Designing a nanobody against an OmpA-like domain

This site on a bacterial OmpA-like domain-containing protein mixes greasy side chains with polar and charged ones. A binder must cover the former while replacing the hydrogen bonds that the latter make with water. Every structure and outcome here is a computer prediction, not a laboratory measurement.

Target: MGGSSAPMGTMAAAHPTGPTGIRMASKPPTANLNVVFRSGSADLTPQAITVLNHLGEALTSNQLSSYHFKIVGHTDTTGNAATNLTLSEQRAEAVKNYLATKFNVPAAKLQATGAGESDLLVPTPPNTPELRNRRVEIVNLGQ

Starting nanobody: QVQLVESGGGLVQPGRSLRLSCAASGYTISNRVMAWYRQAPGKQRELVASILSDGDALYADSVKGRFTISRDNGKNTVYLQMNSLKPEDTAVYYCNVLLAIYWGQGTQVTVSS

Predicted structure:
Amino acid sequence: MGGSSAPMGTMAAAHPTGPTGIRMASKPPTANLNVVFRSGSADLTPQAITVLNHLGEALTSNQLSSYHFKIVGHTDTTGNAATNLTLSEQRAEAVKNYLATKFNVPAAKLQATGAGESDLLVPTPPNTPELRNRRVEIVNLGQ
Amino acid sequence: QVQLVESGGGLVQPGRSLRLSCAASGYTISNRVMAWYRQAPGKQRELVASILSDGDALYADSVKGRFTISRDNGKNTVYLQMNSLKPEDTAVYYCNVLLAIYWGQGTQVTVSS
């Protein structure tokens, strides 16, 4: 089981949340909404804008107004790790700036960070293009 | 207290259709971005579709063209029409406000011959 979700057939897969170092996806109930990007780019595509408009409207609702969110940029495994870390940070920042500018989401509610190629949605070998990995993930951190 | 109750799941053959319903109580859905998610055994929960307050909809690539999300604000209900079902659509389906972190029990959809 990649990440954190319960194995098939277990209702008891409420994962412990202790600091084990590699339990990055220990909260399976968190619904990650992905904004996808073209290879090598942090530019927002029309598809990305459609997703961000859904996120922006949700983030400005009364229901979520007290919550904080982490914006995590990711790359696929093409290129080198240092470049990919920078690109992932740029993607997260592009998403944060769009939400803050277009929807007036307070910047203090949004933490932008990059994971480079270290947290793939779809496992791939090195140097493998994969659209689903070229993404920004929005994670609800609670209040 | 706010509740979202999913219904309409079941066992169906491939190629058939189901319509899921999500009835809300304790608040109105009319000014919220509502979403359907699904979780197959051993997999992470994934977004299936979301719908803006004005009805504009977004779909996962795996369901685009086959599934339709809709809302009836008068009934305080969100729907998921699922056509041309495949075994890969087998999952527990959940309704929620987009980006929420607390989940109900969902409704099981099983696509099998």
């Amino acid at each position: 089981m990649g990440g954190s979700s319960a194995p098939m057939g277990t209702m008891a897969a409420a994962h412990p949340t202790g600091p084990t170092g590699i339990r990055m996806a220990s909260k399976p109930p968190t619904a990650n909404l992905n904004v996808v990007f073209r290879s090598g780019s942090a530019d927002l595509t029309p598809q990305a804008i459609t997703v961000l408009n859904h996120l922006g409207e949700a983030l400005t609702s009364n229901q979520l107004s007290s919550y904080h969110f982490k914006i995590v940029g990711h790359t696929d495994t093409t290129g080198n790790a240092a470049t990919n870390l920078t690109l992932s940070e740029q993607r997260a920042e592009a998403v944060k700036n769009y939400l803050a500018t277009k929807f007036n989401v307070p910047a203090a509610k949004l933490q932008a960070t990059g994971a480079g190629e270290s947290d793939l949605l779809v496992p791939t070998p090195p140097n493998t293009p994969e659209l689903r990995n070229r993404r920004v993930e929005i994670v609800n951190l609670g209040q | 207290q706010v509740q979202l109750v999913e219904s309409g799941g079941g066992l169906v053959q491939p190629g058939r259709s189901l319509r899921l319903s999500c009835a809300a109580s304790g608040y109105t859905i009319s000014n919220r971005v509502m979403a359907w998610y699904r979780q197959a055994p051993g997999k992470q929960r994934e977004l299936v579709a979301s719908i803006l307050s004005d009805g504009d909809a977004l779909y996962a690539d795996s369901v685009k063209g086959r599934f339709t999300i809709s809302r009836d604000n008068g009934k305080n209900t969100v729907y998921l029409q699922m056509n041309s079902l495949k075994p890969e659509d087998t999952a527990v389906y959940y309704c929620n406000v987009l980006l929420a972190i607390y989940w109900g029990q969902g409704t099981q959809v099983t696509v099998s011959s």

Numbering runs sequentially along each chain, not by an antibody scheme. Mutations are always in the binder. Each mutant is compared with the template, the best design so far, which changes only when a mutant beats it.

1. Problem: Does I51R/D56E/L99V deserve priority when choosing binders to make? Solution: No; predicted binding falls sharply. In the template, CDR2 residues I51 and D56 only graze target H54. CDR3 residue L99 nestles among target L55, L59, L64 and F69, and its backbone hydrogen-bonds to target N140. The mutant has no reliable placement, and no single mutation can be blamed.

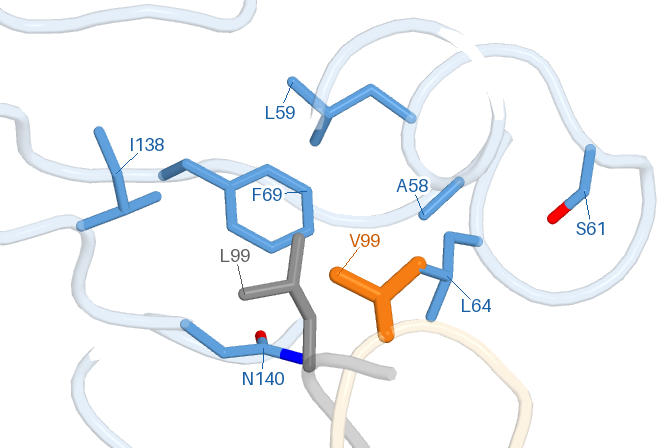
L99V overlaid on the template's pose near target L59, L64 and F69, with the old side chain gray, the new one orange and target residues blue. Only one of the repeated predictions is pictured each time, with dashes for its possible hydrogen bonds; the discussion ignores those that don't recur across predictions.

2. Problem: Which is expected to bind more strongly, V33Y/A57S/L98K or the template? Solution: The template, by far. V33 in CDR1 rests against target E57 and A58, L98 in CDR3 meets target H54, L55 and A58, and binder A57 is peripheral. No dependable complex emerges; added bulk or a buried charge against this helix could be responsible.

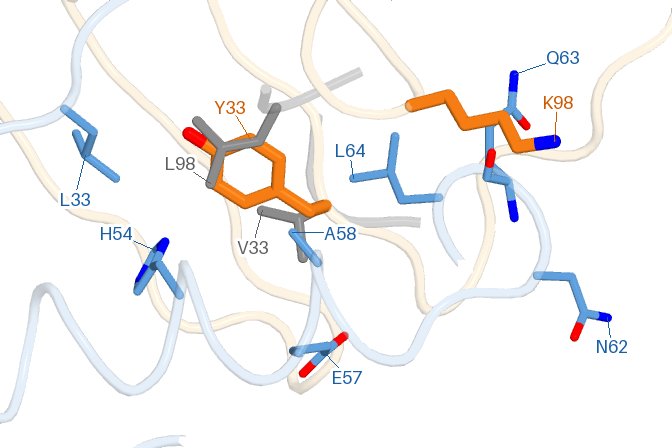
L98K and V33Y overlaid on the template's pose near target H54, E57 and A58.

3. Problem: What is the net effect of V33L/I51L/L52A? Solution: A predicted loss of binding, with the mutant's position left uncertain. Alanine probably gives up the contact that L52 in CDR2 makes with target H54 and E57, but its effect cannot be separated from those of the new leucines.

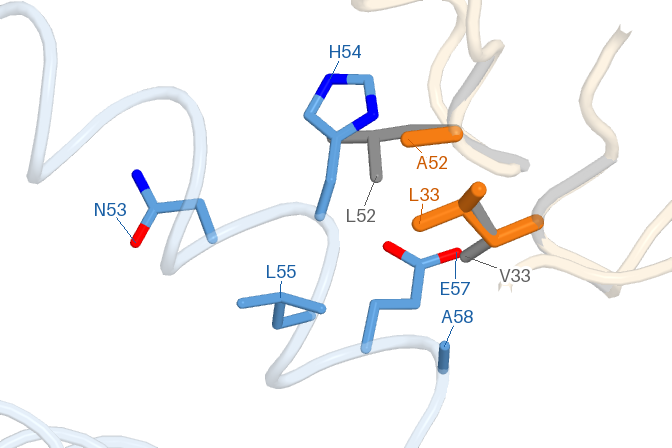
V33L and L52A overlaid on the template's pose near target H54, E57 and A58.

4. Problem: Is binding gained or reduced with Y27N/L58K/L99Q? Solution: Greatly reduced in the prediction, which finds no convincing pose. Y27 in CDR1 merely brushes target Q63, but L58 in CDR2 covers target V51 and H54. Making both binder leucines polar plausibly weakens the hydrophobic interface.

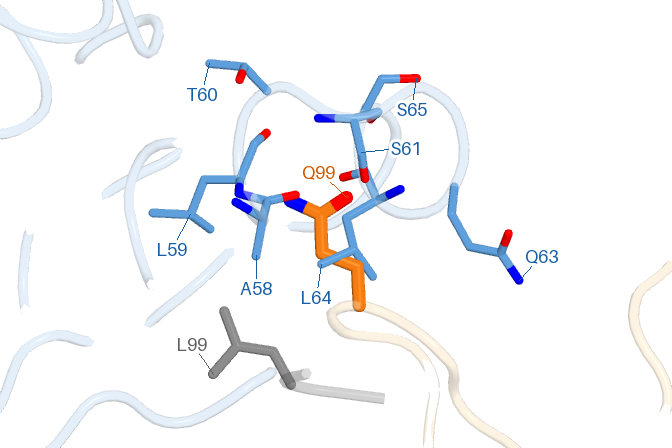
L99Q overlaid on the template's pose near target L59, Q63 and L64.

5. Problem: Should V33I be prioritized? Solution: No; computed binding drops steeply, and no trustworthy pose remains. Isoleucine adds just one carbon, suggesting little spare room against target E57 and A58. That also fits the earlier mutants carrying tyrosine or leucine here.

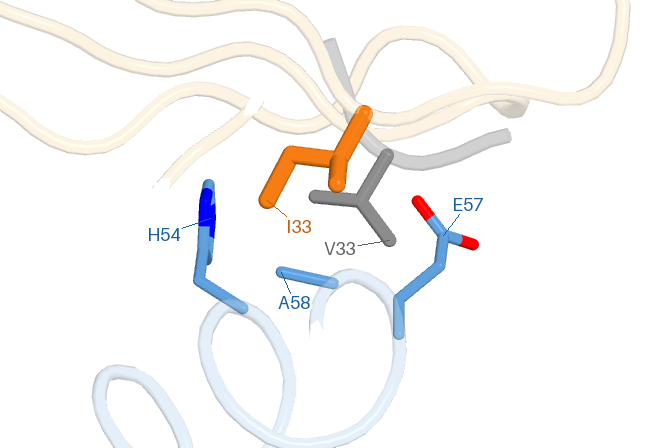
V33I beside target H54, E57 and A58.

6. Problem: How does L99I rank against the template? Solution: The template is predicted to bind more strongly. Isoleucine still reaches target L55 and F69 but loses L59, L64 and the backbone bond to N140. The binder shifts, and its W103 leaves target P29. The side chains are isomers, so shape evidently matters as well as greasiness.

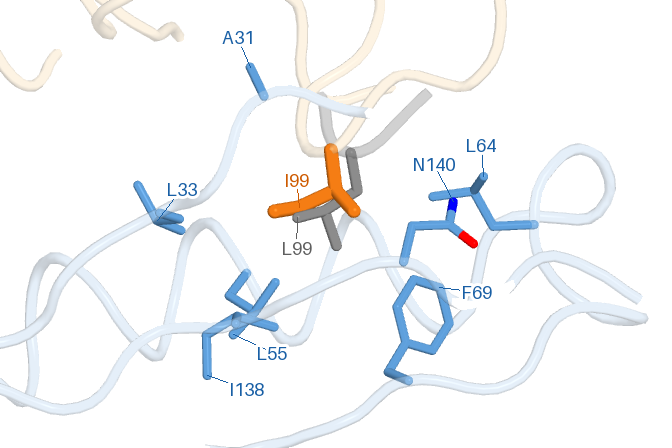
L99I among target L55, L64, F69 and N140.

7. Problem: What net effect does L99Q have alone? Solution: A loss of modelled binding. Glutamine keeps target L55 and the backbone bond to N140 and meets I138, but gives up L59, L64 and F69. As the pose moves, binder L47 and W103 leave target L33 and P29, respectively. An amide probably suits this oily pocket poorly.

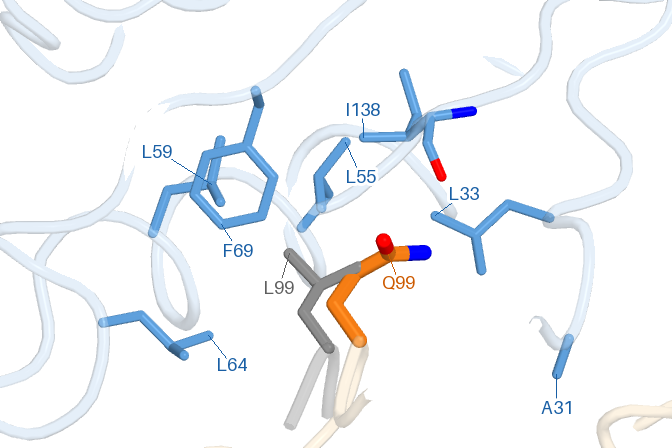
L99Q among target L55, L59, F69 and I138.

8. Problem: Does Y27W raise or lower binding? Solution: Neither; predicted binding is about the same. The larger ring lies against target Q63, and binder L99 gains target I138, but binder W103 loses target P29. These changes may cancel, and Y27 stays.

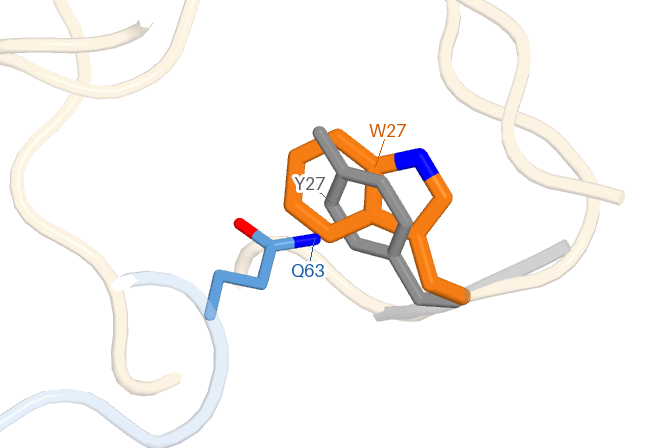
Y27W beside target Q63, with the old binder overlaid on the new pose.

9. Problem: Is A100P worth prioritizing? Solution: No; expected binding falls heavily, with no reliable pose. A100 in CDR3 hardly meets target N140, so lost contact explains little. Proline restricts the backbone and removes its NH, which may distort the loop beside binder L99.

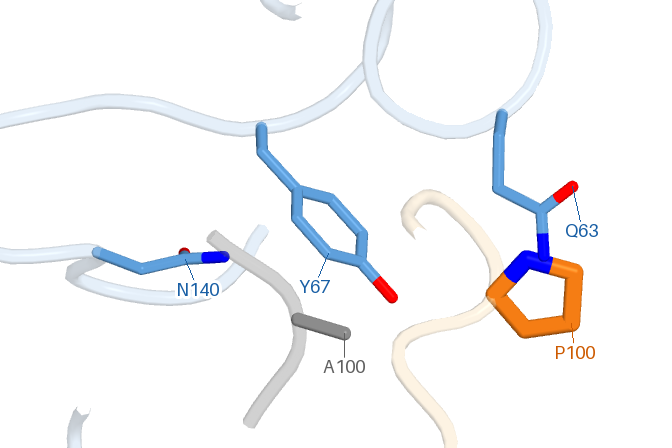
A100P overlaid on the template's pose near target Q63, Y67 and N140.

10. Problem: Which looks stronger, L99N or the template? Solution: The template, by a wide predicted margin. The mutant cannot be placed with confidence. Asparagine is polar like glutamine but shorter, so it probably fills the pocket beside target L55 and F69 even less well.

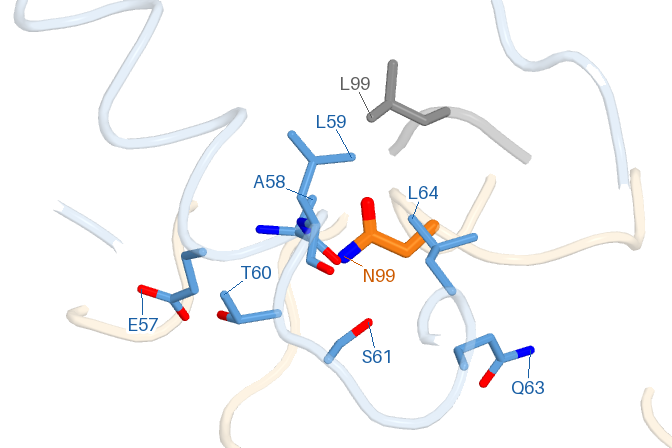
L99N overlaid on the template's pose near target A58, L59 and L64.

11. Problem: What is the net result of D56Y/L58S/L99G? Solution: A large computed loss of binding, with no settled pose. Serine and glycine strip away leucines that cover target V51 and the pocket around F69. That is a plausible cause, though the tyrosine near target H54 may contribute.

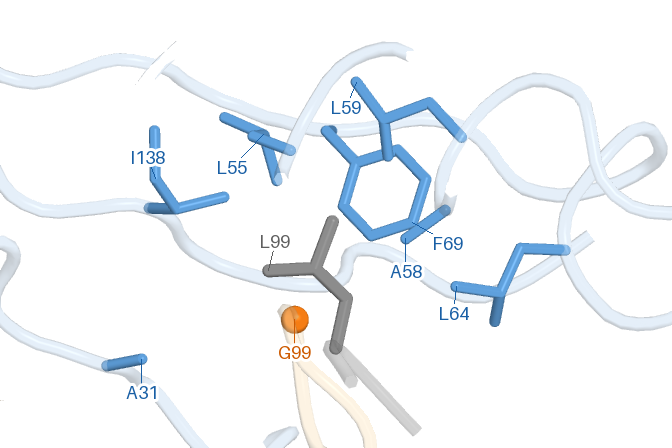
L99G amid target L55, L59, L64 and F69.

12. Problem: Is binding gained or reduced with L52F/L58H/L99F? Solution: It is predicted to be much reduced, and the binding geometry is unresolved. Rings replace the leucines facing target H54 and the F69 pocket. They may be too bulky or rigid, but their effects cannot be separated.

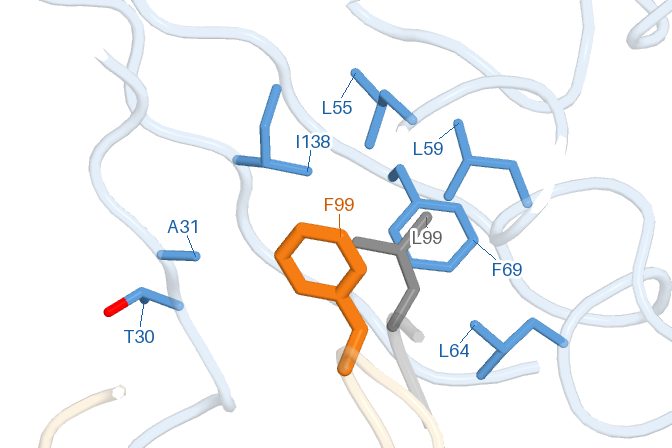
L99F amid target L55, L59, F69 and I138.

13. Problem: Should L52N get priority? Solution: Yes; predicted binding rises. Asparagine keeps contact with target H54 and hydrogen-bonds to E57, whose carboxylate leucine could only lean against. That pairing probably explains the gain. The pose adjusts: binder L98 leaves target H54, while binder L99 trades target L59 and L64 for I138. L52N joins the template.

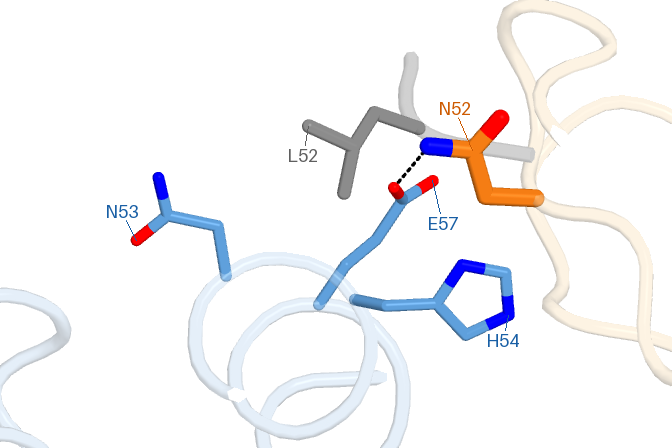
L52N beside target H54 and E57.

14. Problem: How does R32K/I101H/Y102L rank against the template? Solution: The mutant appears stronger in the prediction. In CDR3, H101 keeps isoleucine's contacts with target P29, Y67 and N140 and adds a hydrogen bond to N140. K32 in CDR1 touches target Q63 without arginine's hydrogen bond. L102 has no lasting contact, where tyrosine skimmed target Y67, and binder L99 gains target A31. The new bond may help, but no mutation is isolated. All three are carried forward.

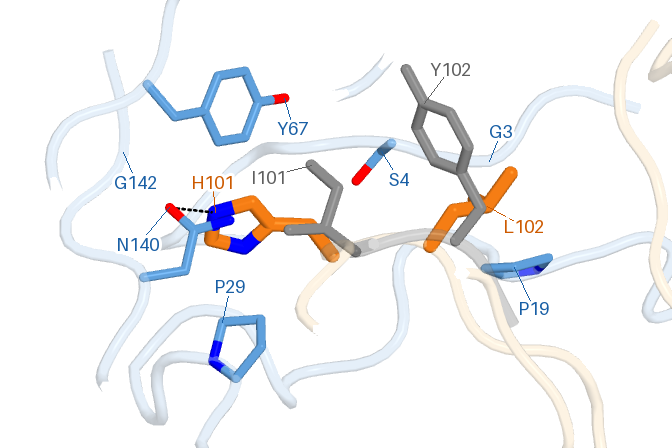
I101H and Y102L near target P29, Y67 and N140.

15. Problem: What is the net effect of L58W? Solution: A predicted loss of binding. Tryptophan retains target V51 but loses H54. The binder moves, and its D56 backbone bonds to target H54, while its S50 and N52 lose close packing with target H54 and E57, respectively. The ring seems to unsettle CDR2 despite some new contacts elsewhere.

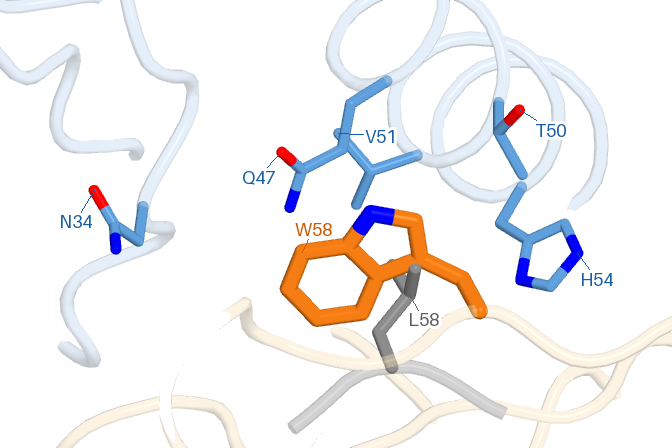
L58W beside target V51 and H54.

16. Problem: Does L58I/L98W/L99Y strengthen or weaken binding? Solution: It weakens modelled binding greatly. I58 keeps target V51 and H54, and W98 spreads from target A58 onto L33, H54 and L55. Y99 swaps target T30 and F69 for L55 and L59. Binder V33, S50 and N52 each lose some contact with the helix. The rings may displace the binder, though the contacts do not explain so large a loss.

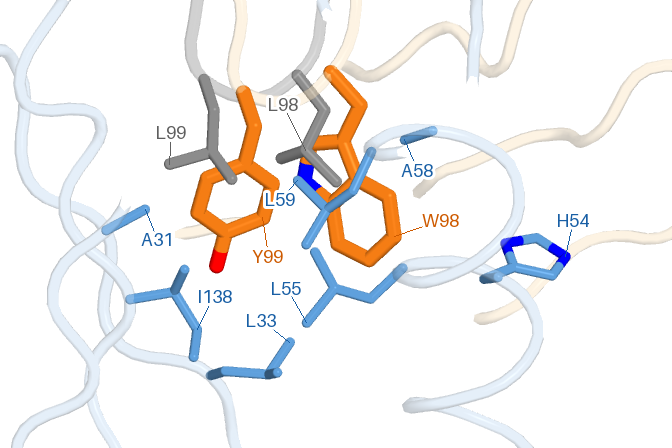
L98W and L99Y among target L33, H54, L55 and L59.

17. Problem: Should L58F be prioritized? Solution: No; predicted binding falls sharply. Like tryptophan, phenylalanine holds target V51 but loses H54. Binder D56 and L98 pick up that histidine, while binder S50 loses packing against it and binder L99 leaves target T30 and A31. Rings apparently fit badly here, though the contacts leave unclear why the smaller one fares worse.

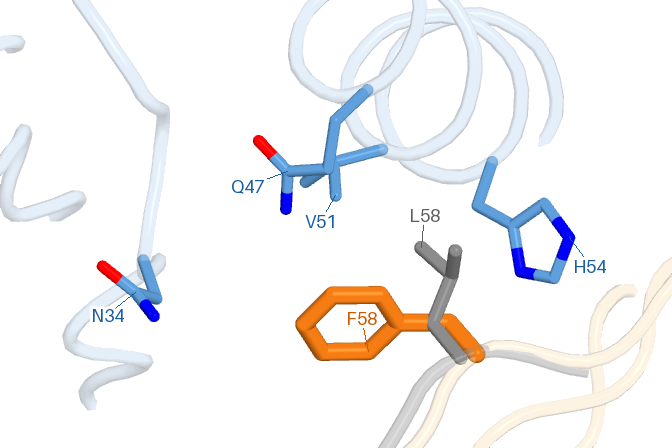
L58F beside target V51 and H54.

18. Problem: Which is expected to bind more strongly, H101W or the template? Solution: The mutant. Tryptophan keeps histidine's contacts, including the hydrogen bond to target N140, and also reaches target M24, K27, P28 and G142. Binder W101 and W103 form backbone-to-backbone hydrogen bonds with target A25 and R23, respectively, and binder L102 meets target M24. The broad ring probably gives this target loop a surface to settle against. H101W is kept.

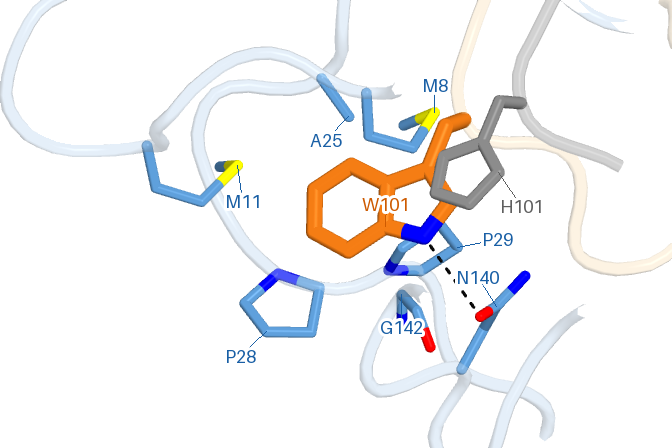
H101W among target A25, P28, P29, N140 and G142.

The best design is R32K/L52N/I101W/Y102L. It is predicted to bind far better than the starting nanobody, with a confidently modelled interface.

Final sequence: QVQLVESGGGLVQPGRSLRLSCAASGYTISNKVMAWYRQAPGKQRELVASINSDGDALYADSVKGRFTISRDNGKNTVYLQMNSLKPEDTAVYYCNVLLAWLWGQGTQVTVSS

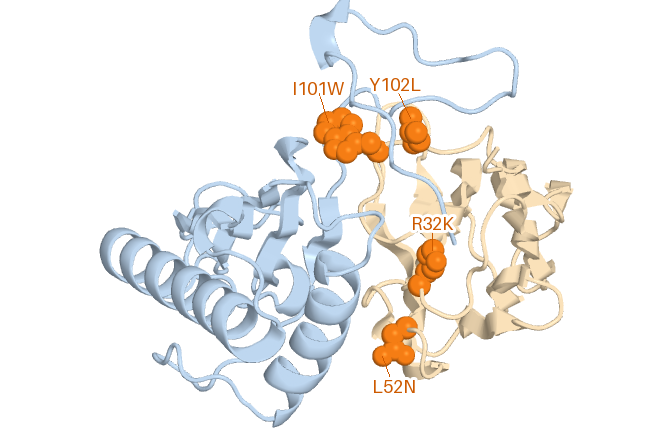
The final complex, with the target pale blue, the binder pale orange and side chains that differ from the start as orange spheres.

Along the target's helix, the predictions favor a small valine at binder position 33, leucine at 58 against target V51 and H54, and asparagine at 52, which joins binder S53 in hydrogen-bonding to target E57. Leucine at 98 covers target A58, although it is never varied alone.

In CDR3, they favor leucine at 99, set against target F69 and I138 with its backbone bonded to N140. At 101 they favor tryptophan, which combines a hydrogen bond to target N140 with broad contact along the neighboring loop. They argue against extra bulk at 33, aromatic rings at 58, isoleucine or polar amides at 99, and proline at 100.